# Nanobody recognition of a gene transfer agent family protein

The target was a gene transfer agent family protein from Alphaproteobacteria, or possibly one domain of it.

Target sequence: MSKGNELCNPARGEVAITLQGRRHVLCPSFAALAAAEAEGKPILALVEEAAEGRTRLSDIAHLFHFCLVADGKERRLTPAELGEAILKSGLAEALAAYRRLLEAALCGDRKEADGG

Starting nanobody, numbered sequentially along the chain: QVQLQESGGGLVQAGGSLRLSCAASGTIGRIVVMGWYRQAPGKEREFVATINSNGNTYYADSVKGRFTISRDNAKNTVYLQMNSLKPEDTAVYYCAVVEMSPGGISSARVYWGQGTQVTVSS

Here is the predicted structure of the unmutated complex.
Amino acid sequence: MSKGNELCNPARGEVAITLQGRRHVLCPSFAALAAAEAEGKPILALVEEAAEGRTRLSDIAHLFHFCLVADGKERRLTPAELGEAILKSGLAEALAAYRRLLEAALCGDRKEADGG
Amino acid sequence: QVQLQESGGGLVQAGGSLRLSCAASGTIGRIVVMGWYRQAPGKEREFVATINSNGNTYYADSVKGRFTISRDNAKNTVYLQMNSLKPEDTAVYYCAVVEMSPGGISSARVYWGQGTQVTVSS
């Protein structure tokens, strides 16, 4: 099975989403979050707005743009392309994934005491 | 219901050091992040450093190697040790604390301090 779409790792904060029939993985790595903040709002502002139910589609598309895990064969979607894909695929699923991504960003990598 | 008390700011010459403190008090739930942001006049608030409840630390590139964030869990206090200060570090430094209960992001509350001025003279 190909990497990037095969298995989401919740312990590392990875979140799966389906956009236009294709499965994607989102990862709130430090590099991704730092890049998103450099070109947009602080992550904590996004958290405040999400907690108050004031999330904008553009904020979702922006964060997804930086957090998408490349699978090596496809170019990275722009925020505009992601916004369109989210609308066509369903805003409700995108919002749920966005909220999980912010939760993962706030908690960081969970320490798994055992490998399982 | 969390109150934040910042201290440690001031005027310092380039190359000097300061240690900022921020103590959280009041009715404190589950703190998941503590950290520092800063804002220079005419600029947007920018990330400086955070420390998560699991102890992981994160730094802006501009401060990496010079600043150290730490926390004292018993006192619900976060610290920022700032060494090798430069004039471009001049800003108001804001403490940030995030609580989040098991209800997920809808339960998240972000608290900001009133800020403490750091001025680095050349």

Every structure and outcome below was computed, and none rests on a measurement.

## Trial 1: V33P and G55L

In the starting binder, V33 in CDR1 rested against target L106, while G55 in CDR2 had no consistent partner. Predicted binding after V33P and G55L was worse than that of the starting design, which remained the current lead.

P33 still met target L106 and L55 found no partner, but binder M100 lost contact with target E103. Proline restricts the backbone and may have disturbed the neighbouring loop, although the two mutations were not separated.

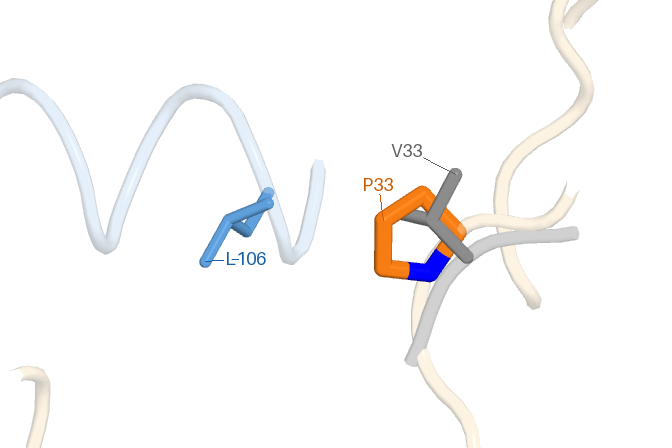
V33P beside target L106, with the old side chain gray, the new one orange and target residues blue. Dashes in these pictures mark polar contacts in a single prediction; only those that persist from model to model count as bonds in the text.

## Trial 2: S106P and V110A

In CDR3, binder S106 hydrogen-bonded to target R99, and binder V110 lay against target L44, V47 and E48. The S106P/V110A variant was predicted to bind far worse and was set aside.

It could not be placed reliably on the target. Proline removes the hydroxyl and stiffens the loop, while alanine covers less nonpolar surface than valine, so either could have contributed.

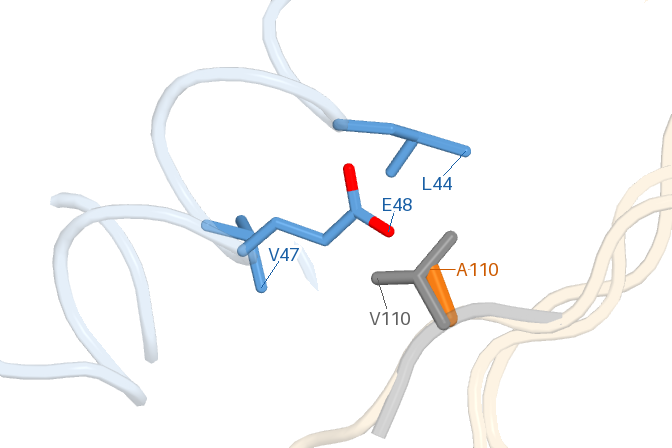
V110A with target L44, V47 and E48.

## Trial 3: V33F, N52T and G55L

Binder V33 touched target L106. In CDR2, N52 only grazed target A105 through G108, and G55 made no lasting contact. The prediction for V33F, N52T and G55L was enhanced binding, and this variant became the current lead.

F33 reached target L44, while T52 and L55 had no steady partners and binder M100 lost target L106. A phenyl ring suits an exposed leucine, making F33 a plausible source of the gain, though it was not tested alone.

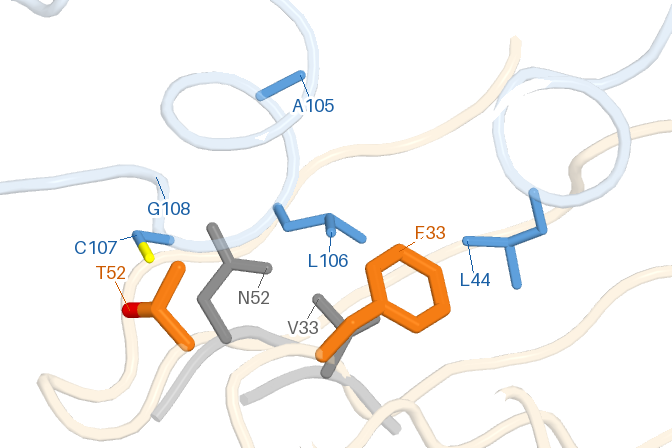
N52T and V33F with target L44 and A105 through G108.

## Trial 4: Y59M and I105Y

Binder Y59 in CDR2 brushed target F30. Binder I105 in CDR3 nestled among target V47, R99, L102 and E103, with a backbone hydrogen bond to E103. Y59M with I105Y gave a large predicted loss of affinity and was dropped.

No dependable binding arrangement emerged. Position 105 had much more contact to lose, and a long, rigid tyrosine may not have fitted the helical surface that held isoleucine.

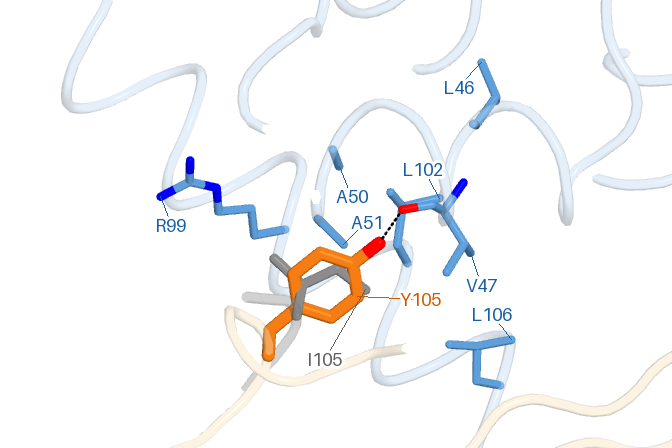
I105Y among target V47, A50, R99, L102 and L106.

## Trial 5: N56M and M100R

Binder N56 in CDR2 hydrogen-bonded to target D109, and binder M100 in CDR3 leaned on target E103. The computed outcome of N56M and M100R was a large loss of binding, so the current lead stood.

The modelled complex was too uncertain to interpret. Methionine could not replace the asparagine's side-chain hydrogen bonding, and any attraction between arginine and target E103 was apparently insufficient to rescue the pair.

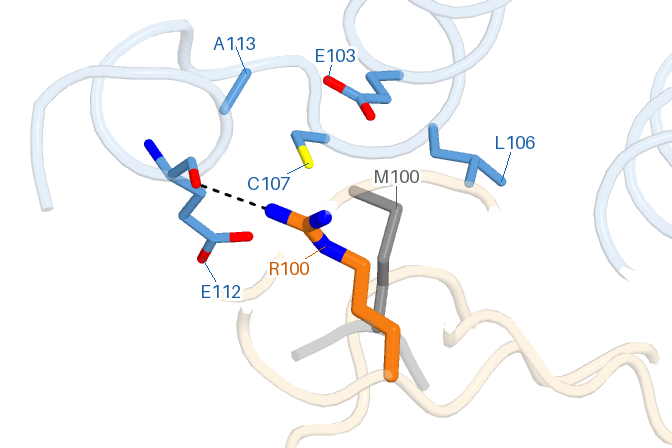
M100R near target E103, L106 and C107.

## Trial 6: V32I, N54R and I105Y

Binder V32 in CDR1 contacted target L106 and C107, and N54 in CDR2 skirted target D109 and K111. Binder I105 occupied its site between target V47, R99, L102 and E103. Together, V32I, N54R and I105Y made the binder far weaker in the prediction, and none was kept.

Again the binder had no trustworthy placement. I105Y had now accompanied two large losses with different partners, which cast suspicion on the tyrosine without isolating it.

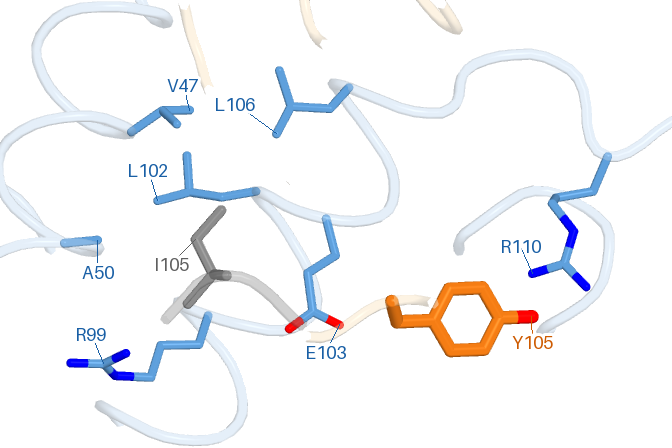
I105Y with target V47, R99, L102 and E103.

## Trial 7: Y59L and G103A

Binder Y59 lay at the fringe of target F30, and binder G103 in CDR3 had no regular partner. Predicted binding after Y59L and G103A was better than that of the current lead, and both were carried forward.

The contacts did not explain the gain. L59 remained marginal, A103 found no partner, and binder S106 lost its hydrogen bond to target R99. Alanine may have steadied CDR3 by reducing its flexibility.

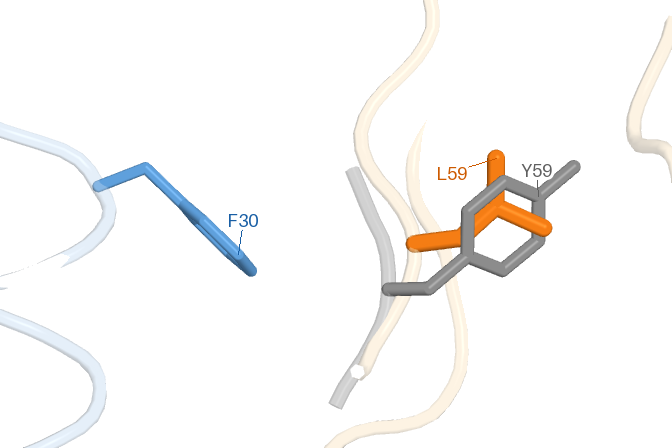
Y59L beside target F30.

## Trial 8: L59I and I105R

Binder L59 grazed target F30, whereas binder I105 engaged target V47, A50, R99, L102 and E103. The L59I/I105R variant was expected to bind far worse and was discarded.

Its position on the target was unresolved. L59I was a conservative exchange at the periphery, so the likelier cause was arginine, which would bring a positive charge into a largely nonpolar site beside target R99.

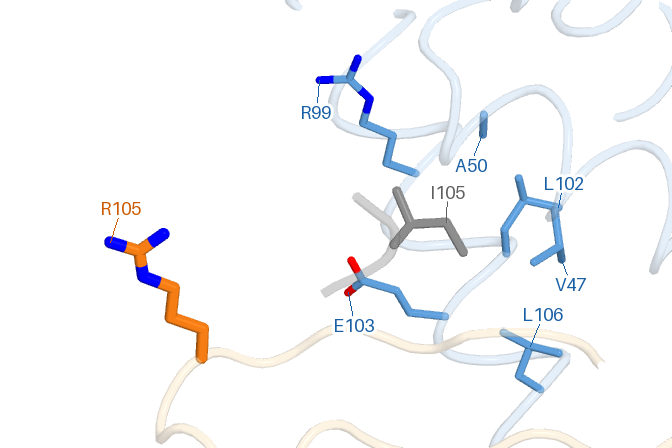
I105R with target V47, A50, R99, L102 and E103.

## Trial 9: N56G and I105L

Binder N56 touched and hydrogen-bonded to target D109, while binder I105 sat in its site beside target V47. The predicted call for N56G and I105L was reduced binding, leaving the current lead unchanged.

G56 lost its hold on the target. L105 kept the backbone hydrogen bond and most neighbours, but missed target V47. Binder T52 and M100 picked up target G108 and L7, respectively, while V32 lost target C107. Leucine seemed a tolerable but imperfect fit, and its cost could not be separated from that of removing the asparagine.

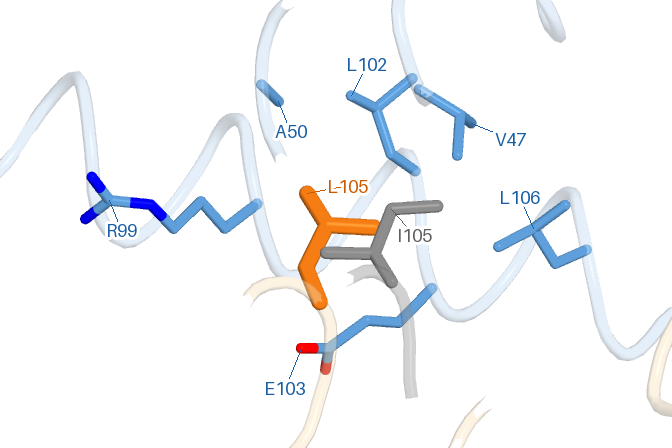
I105L with target V47, A50, R99, L102 and E103.

## Trial 10: F33Y and I105N

Binder F33 spanned target L44 and L106, and binder I105 lay against target V47, A50 and L102, flanked by R99 and E103. F33Y with I105N was read as a large predicted loss of affinity and was not retained.

No credible complex was obtained. Both mutations put polar groups against hydrocarbon surfaces, where they probably had to shed water without gaining hydrogen-bond partners.

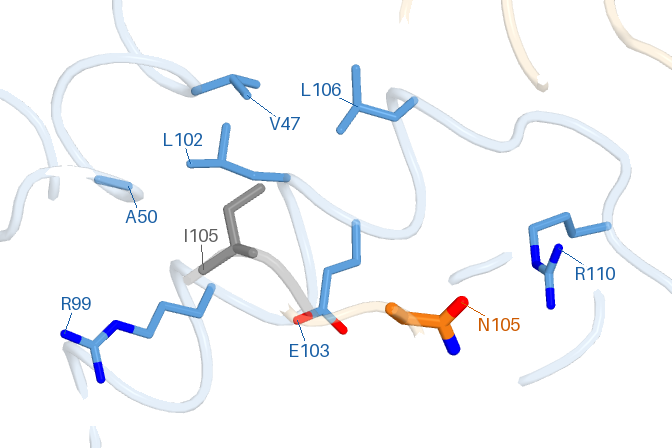
I105N with target V47, A50, R99, L102 and E103.

## Trial 11: F33P and T52N

In the current lead, binder F33 covered target L44 and L106, and T52 had come to touch and hydrogen-bond to target D109. The modelled outcome of F33P and T52N was a large loss of binding, and both were rejected.

P33 retained only target L106, and N52 merely brushed target L106 through G108. Binder F47 gained target E37, but M100 lost target E103, as it had with proline in trial 1. Giving up both the leucine contact and the hydrogen bond probably accounted for the decline.

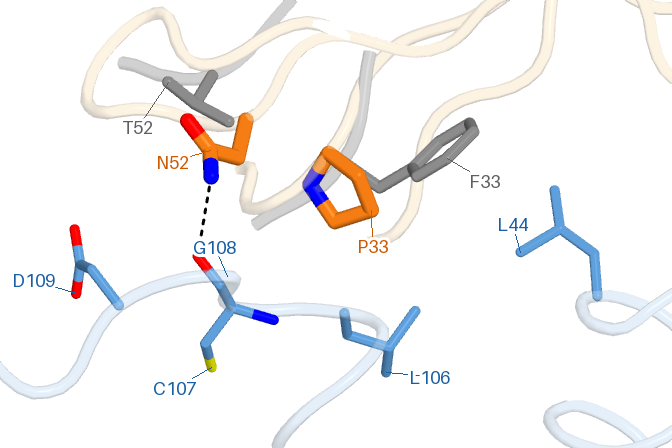
T52N and F33P with target L44 and L106 through D109.

## Trial 12: L59F and G104S

Binder L59 and G104 made only glancing contact with target F30 and E103, respectively. L59F and G104S made the binder weaker in the prediction, so the current lead was kept.

F59 and S104 were just as marginal, and the contacts offered no explanation. Glycine may have allowed a CDR3 backbone shape that serine adopted less readily.

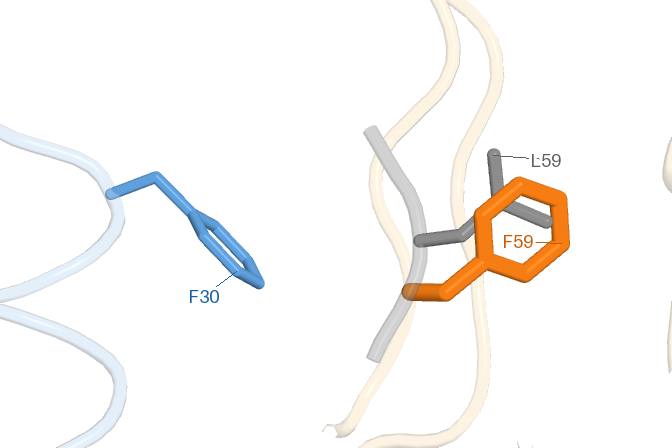
L59F beside target F30.

## Trial 13: F33A and N54D

Binder F33 bridged target L44 and L106, while N54 lay at the edge of target D109. Predicted binding after F33A and N54D was far worse than that of the current lead, which stayed in place.

A33 lost target L44 and scarcely reached L106, and binder V32 lost target C107. D54 only skimmed target C107, D109 and R110. Removing the ring probably left nonpolar surface uncovered, and aspartate may have added repulsion near target D109.

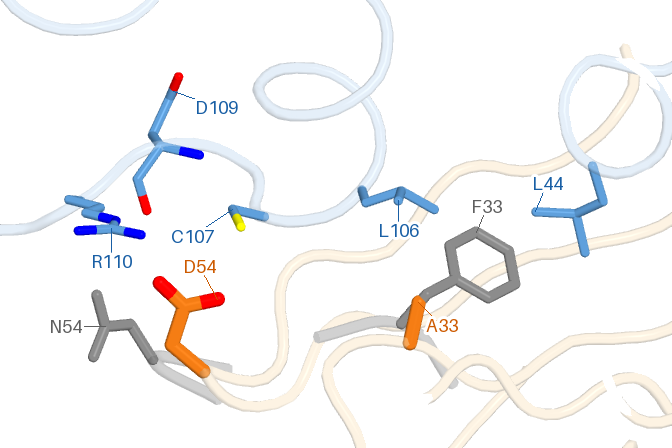
N54D and F33A with target L44, L106, C107, D109 and R110.

## Trial 14: S53I and T57A

Neither S53 nor T57, both in the binder's CDR2, had a persistent target contact. The S53I/T57A variant was predicted to bind better and became the current lead.

I53 settled against target C8, while A57 had no partner. Binder V32 moved from target L106 and C107 to C8, and T52 gained contact with target L106 and a hydrogen bond to the C107 backbone. Framework Y37 lost its hydrogen bond to target E37. Isoleucine suits the fairly nonpolar cysteine and may have helped seat CDR2 against the target's loops, although T57A could also have contributed.

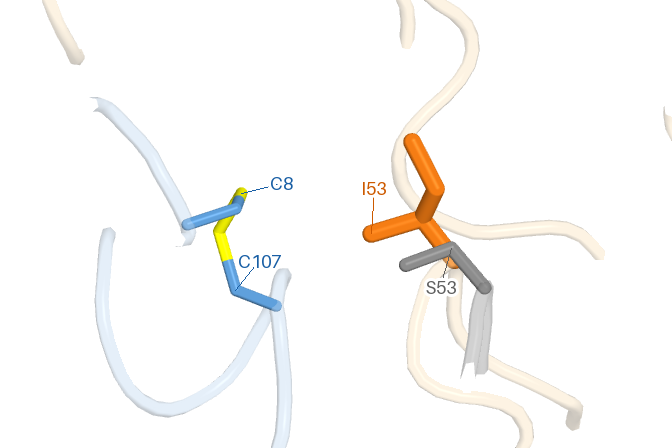
S53I with target C8 and C107.

## Trial 15: V32T and V98I

Binder V32 now rested on target C8, and V98 in CDR3 touched target L106. The prediction for V32T and V98I was reduced binding, and neither was adopted.

T32 contacted target C8 and C107, I98 added target L44 and V47, and binder Y58 reached target A34. Binder N54 gained hydrogen bonds to target C107 and D109, but lost one to the G108 backbone, along with its packing against D109 and R110. The wider contacts may have come at the price of a less favourable CDR2 fit.

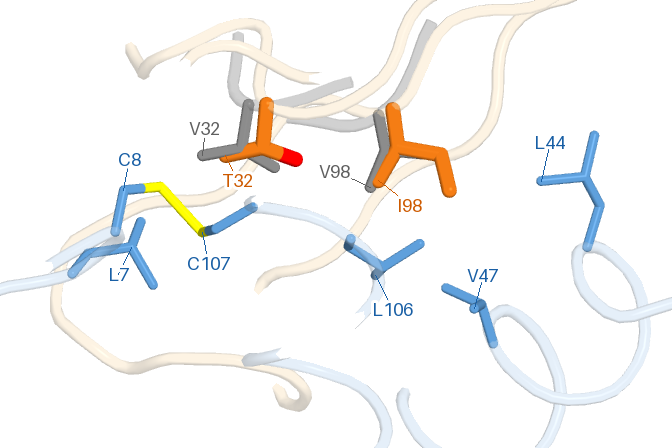
V32T and V98I with target C8, L44, V47, L106 and C107.

## Trial 16: V32M and F33M

Binder V32 contacted target C8, and its neighbour F33 lay across target L44 and L106. V32M with F33M gave a predicted loss of affinity and was set aside.

M32 shifted to target L7 and L106, while M33 kept only L106. Binder I53 and N54 both lost their links to target C8, and binder P102 replaced M100 against target L7. The flexible methionines preserved nonpolar character but apparently not the required shape.

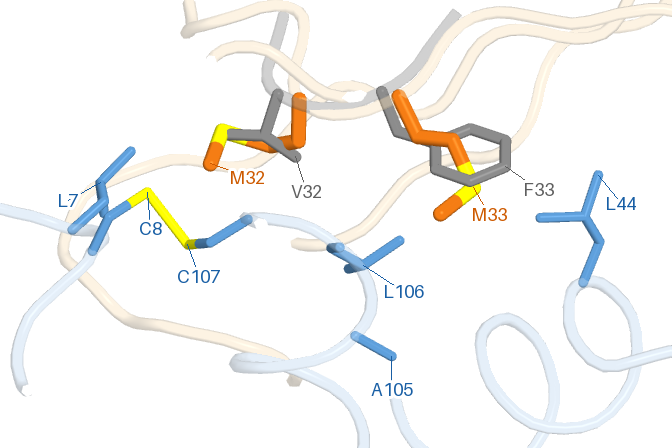
V32M and F33M with target L7, C8, L44 and L106.

## Trial 17: T52N and Y58S

Binder T52 lay along target L106 through G108 and hydrogen-bonded to the C107 backbone, while Y58 in CDR2 met target F30. The computed outcome of T52N and Y58S was a loss of binding, so the current lead stood.

N52 kept the hydrogen bond but touched only target C107, and S58 still contacted F30. Binder V32 and V98 gained target C107 and L44, respectively. However, binder I53 lost target C8, and N54 lost hydrogen bonds to the target's C8 and C107 backbones. Threonine probably seated the loop better, and serine offered less surface than an aromatic ring.

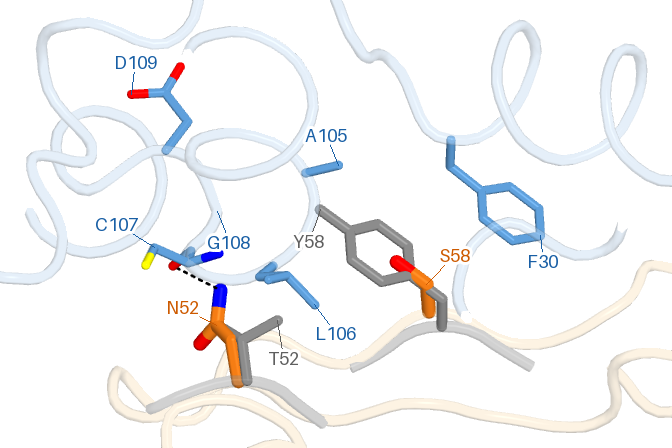
T52N and Y58S with target F30 and L106 through G108.

## Trial 18: Y58F, A108Q and V110P

Binder Y58 touched target F30. In CDR3, binder A108 grazed target V47 and A51, and V110 rested against target E48. Y58F, A108Q and V110P made the binder far weaker in the prediction and were discarded.

No reliable binding geometry was found. Y58F preserved the ring, so crowding by glutamine or backbone distortion by proline seemed the likelier causes.

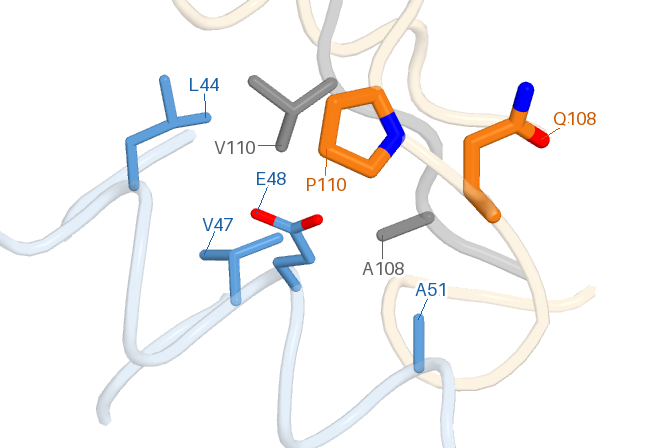
V110P and A108Q with target L44, V47, E48 and A51.

## Trial 19: F33I and A108G

Binder F33 contacted target L44 and L106, while binder A108 lay just within reach of target V47 and A51. Predicted binding after F33I and A108G was far worse than that of the current lead, and neither was kept.

The model could not settle on a convincing complex. Isoleucine may have been too short to span the two leucines, and glycine may have loosened CDR3.

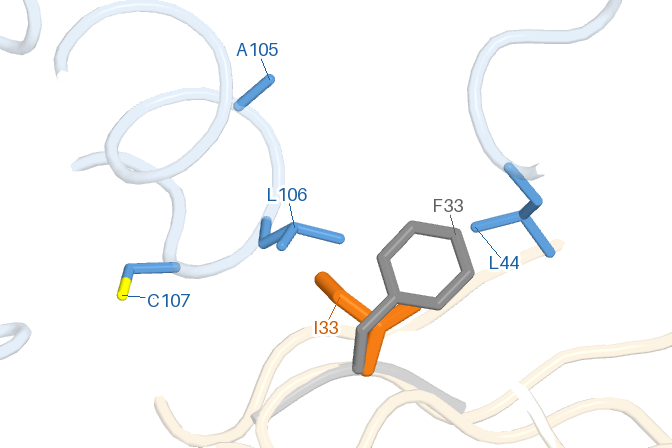
F33I with target L44, A105, L106 and C107.

## The final design

The best design overall came from trial 14. It carried V33F, N52T, S53I, G55L, T57A, Y59L and G103A, had a confidently modelled interface, and was predicted to bind far better than the starting nanobody.

Final sequence: QVQLQESGGGLVQAGGSLRLSCAASGTIGRIVFMGWYRQAPGKEREFVATITINLNAYLADSVKGRFTISRDNAKNTVYLQMNSLKPEDTAVYYCAVVEMSPAGISSARVYWGQGTQVTVSS

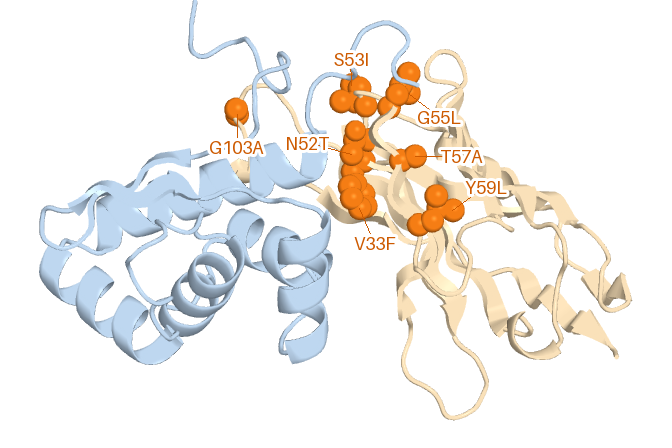
The final complex, with the target pale blue, the binder pale orange and side chains that differ from the start as orange spheres.

## What this target wants from a binder

The predictions favored close nonpolar coverage of the target's helices. Binder F33 spanned target L44 and L106, supported by Y37 and W112 at the first leucine and V98 and M100 at the second. Binder I105 fitted among target V47, R99, L102 and E103, and binder F47 and Y58 supplied aromatic partners for target F30.

At the target's loops, the predictions favored compact hydrophobic residues beside small hydrogen-bonding ones. Binder V32 and I53 covered target C8, while T52, N54 and N56 bonded to the target backbone at C8 and C107 through D109. Hydrogen bonds to target E37 and R99 appeared dispensable.

The predictions argued against replacing binder F33, even with another nonpolar residue, and against aromatic, polar or charged side chains at binder position 105. Variants that put proline into CDR1 or CDR3, or replaced the CDR2 asparagines at 54 and 56, also fared worse. Because every trial combined mutations, these preferences remained inferences from recurring patterns.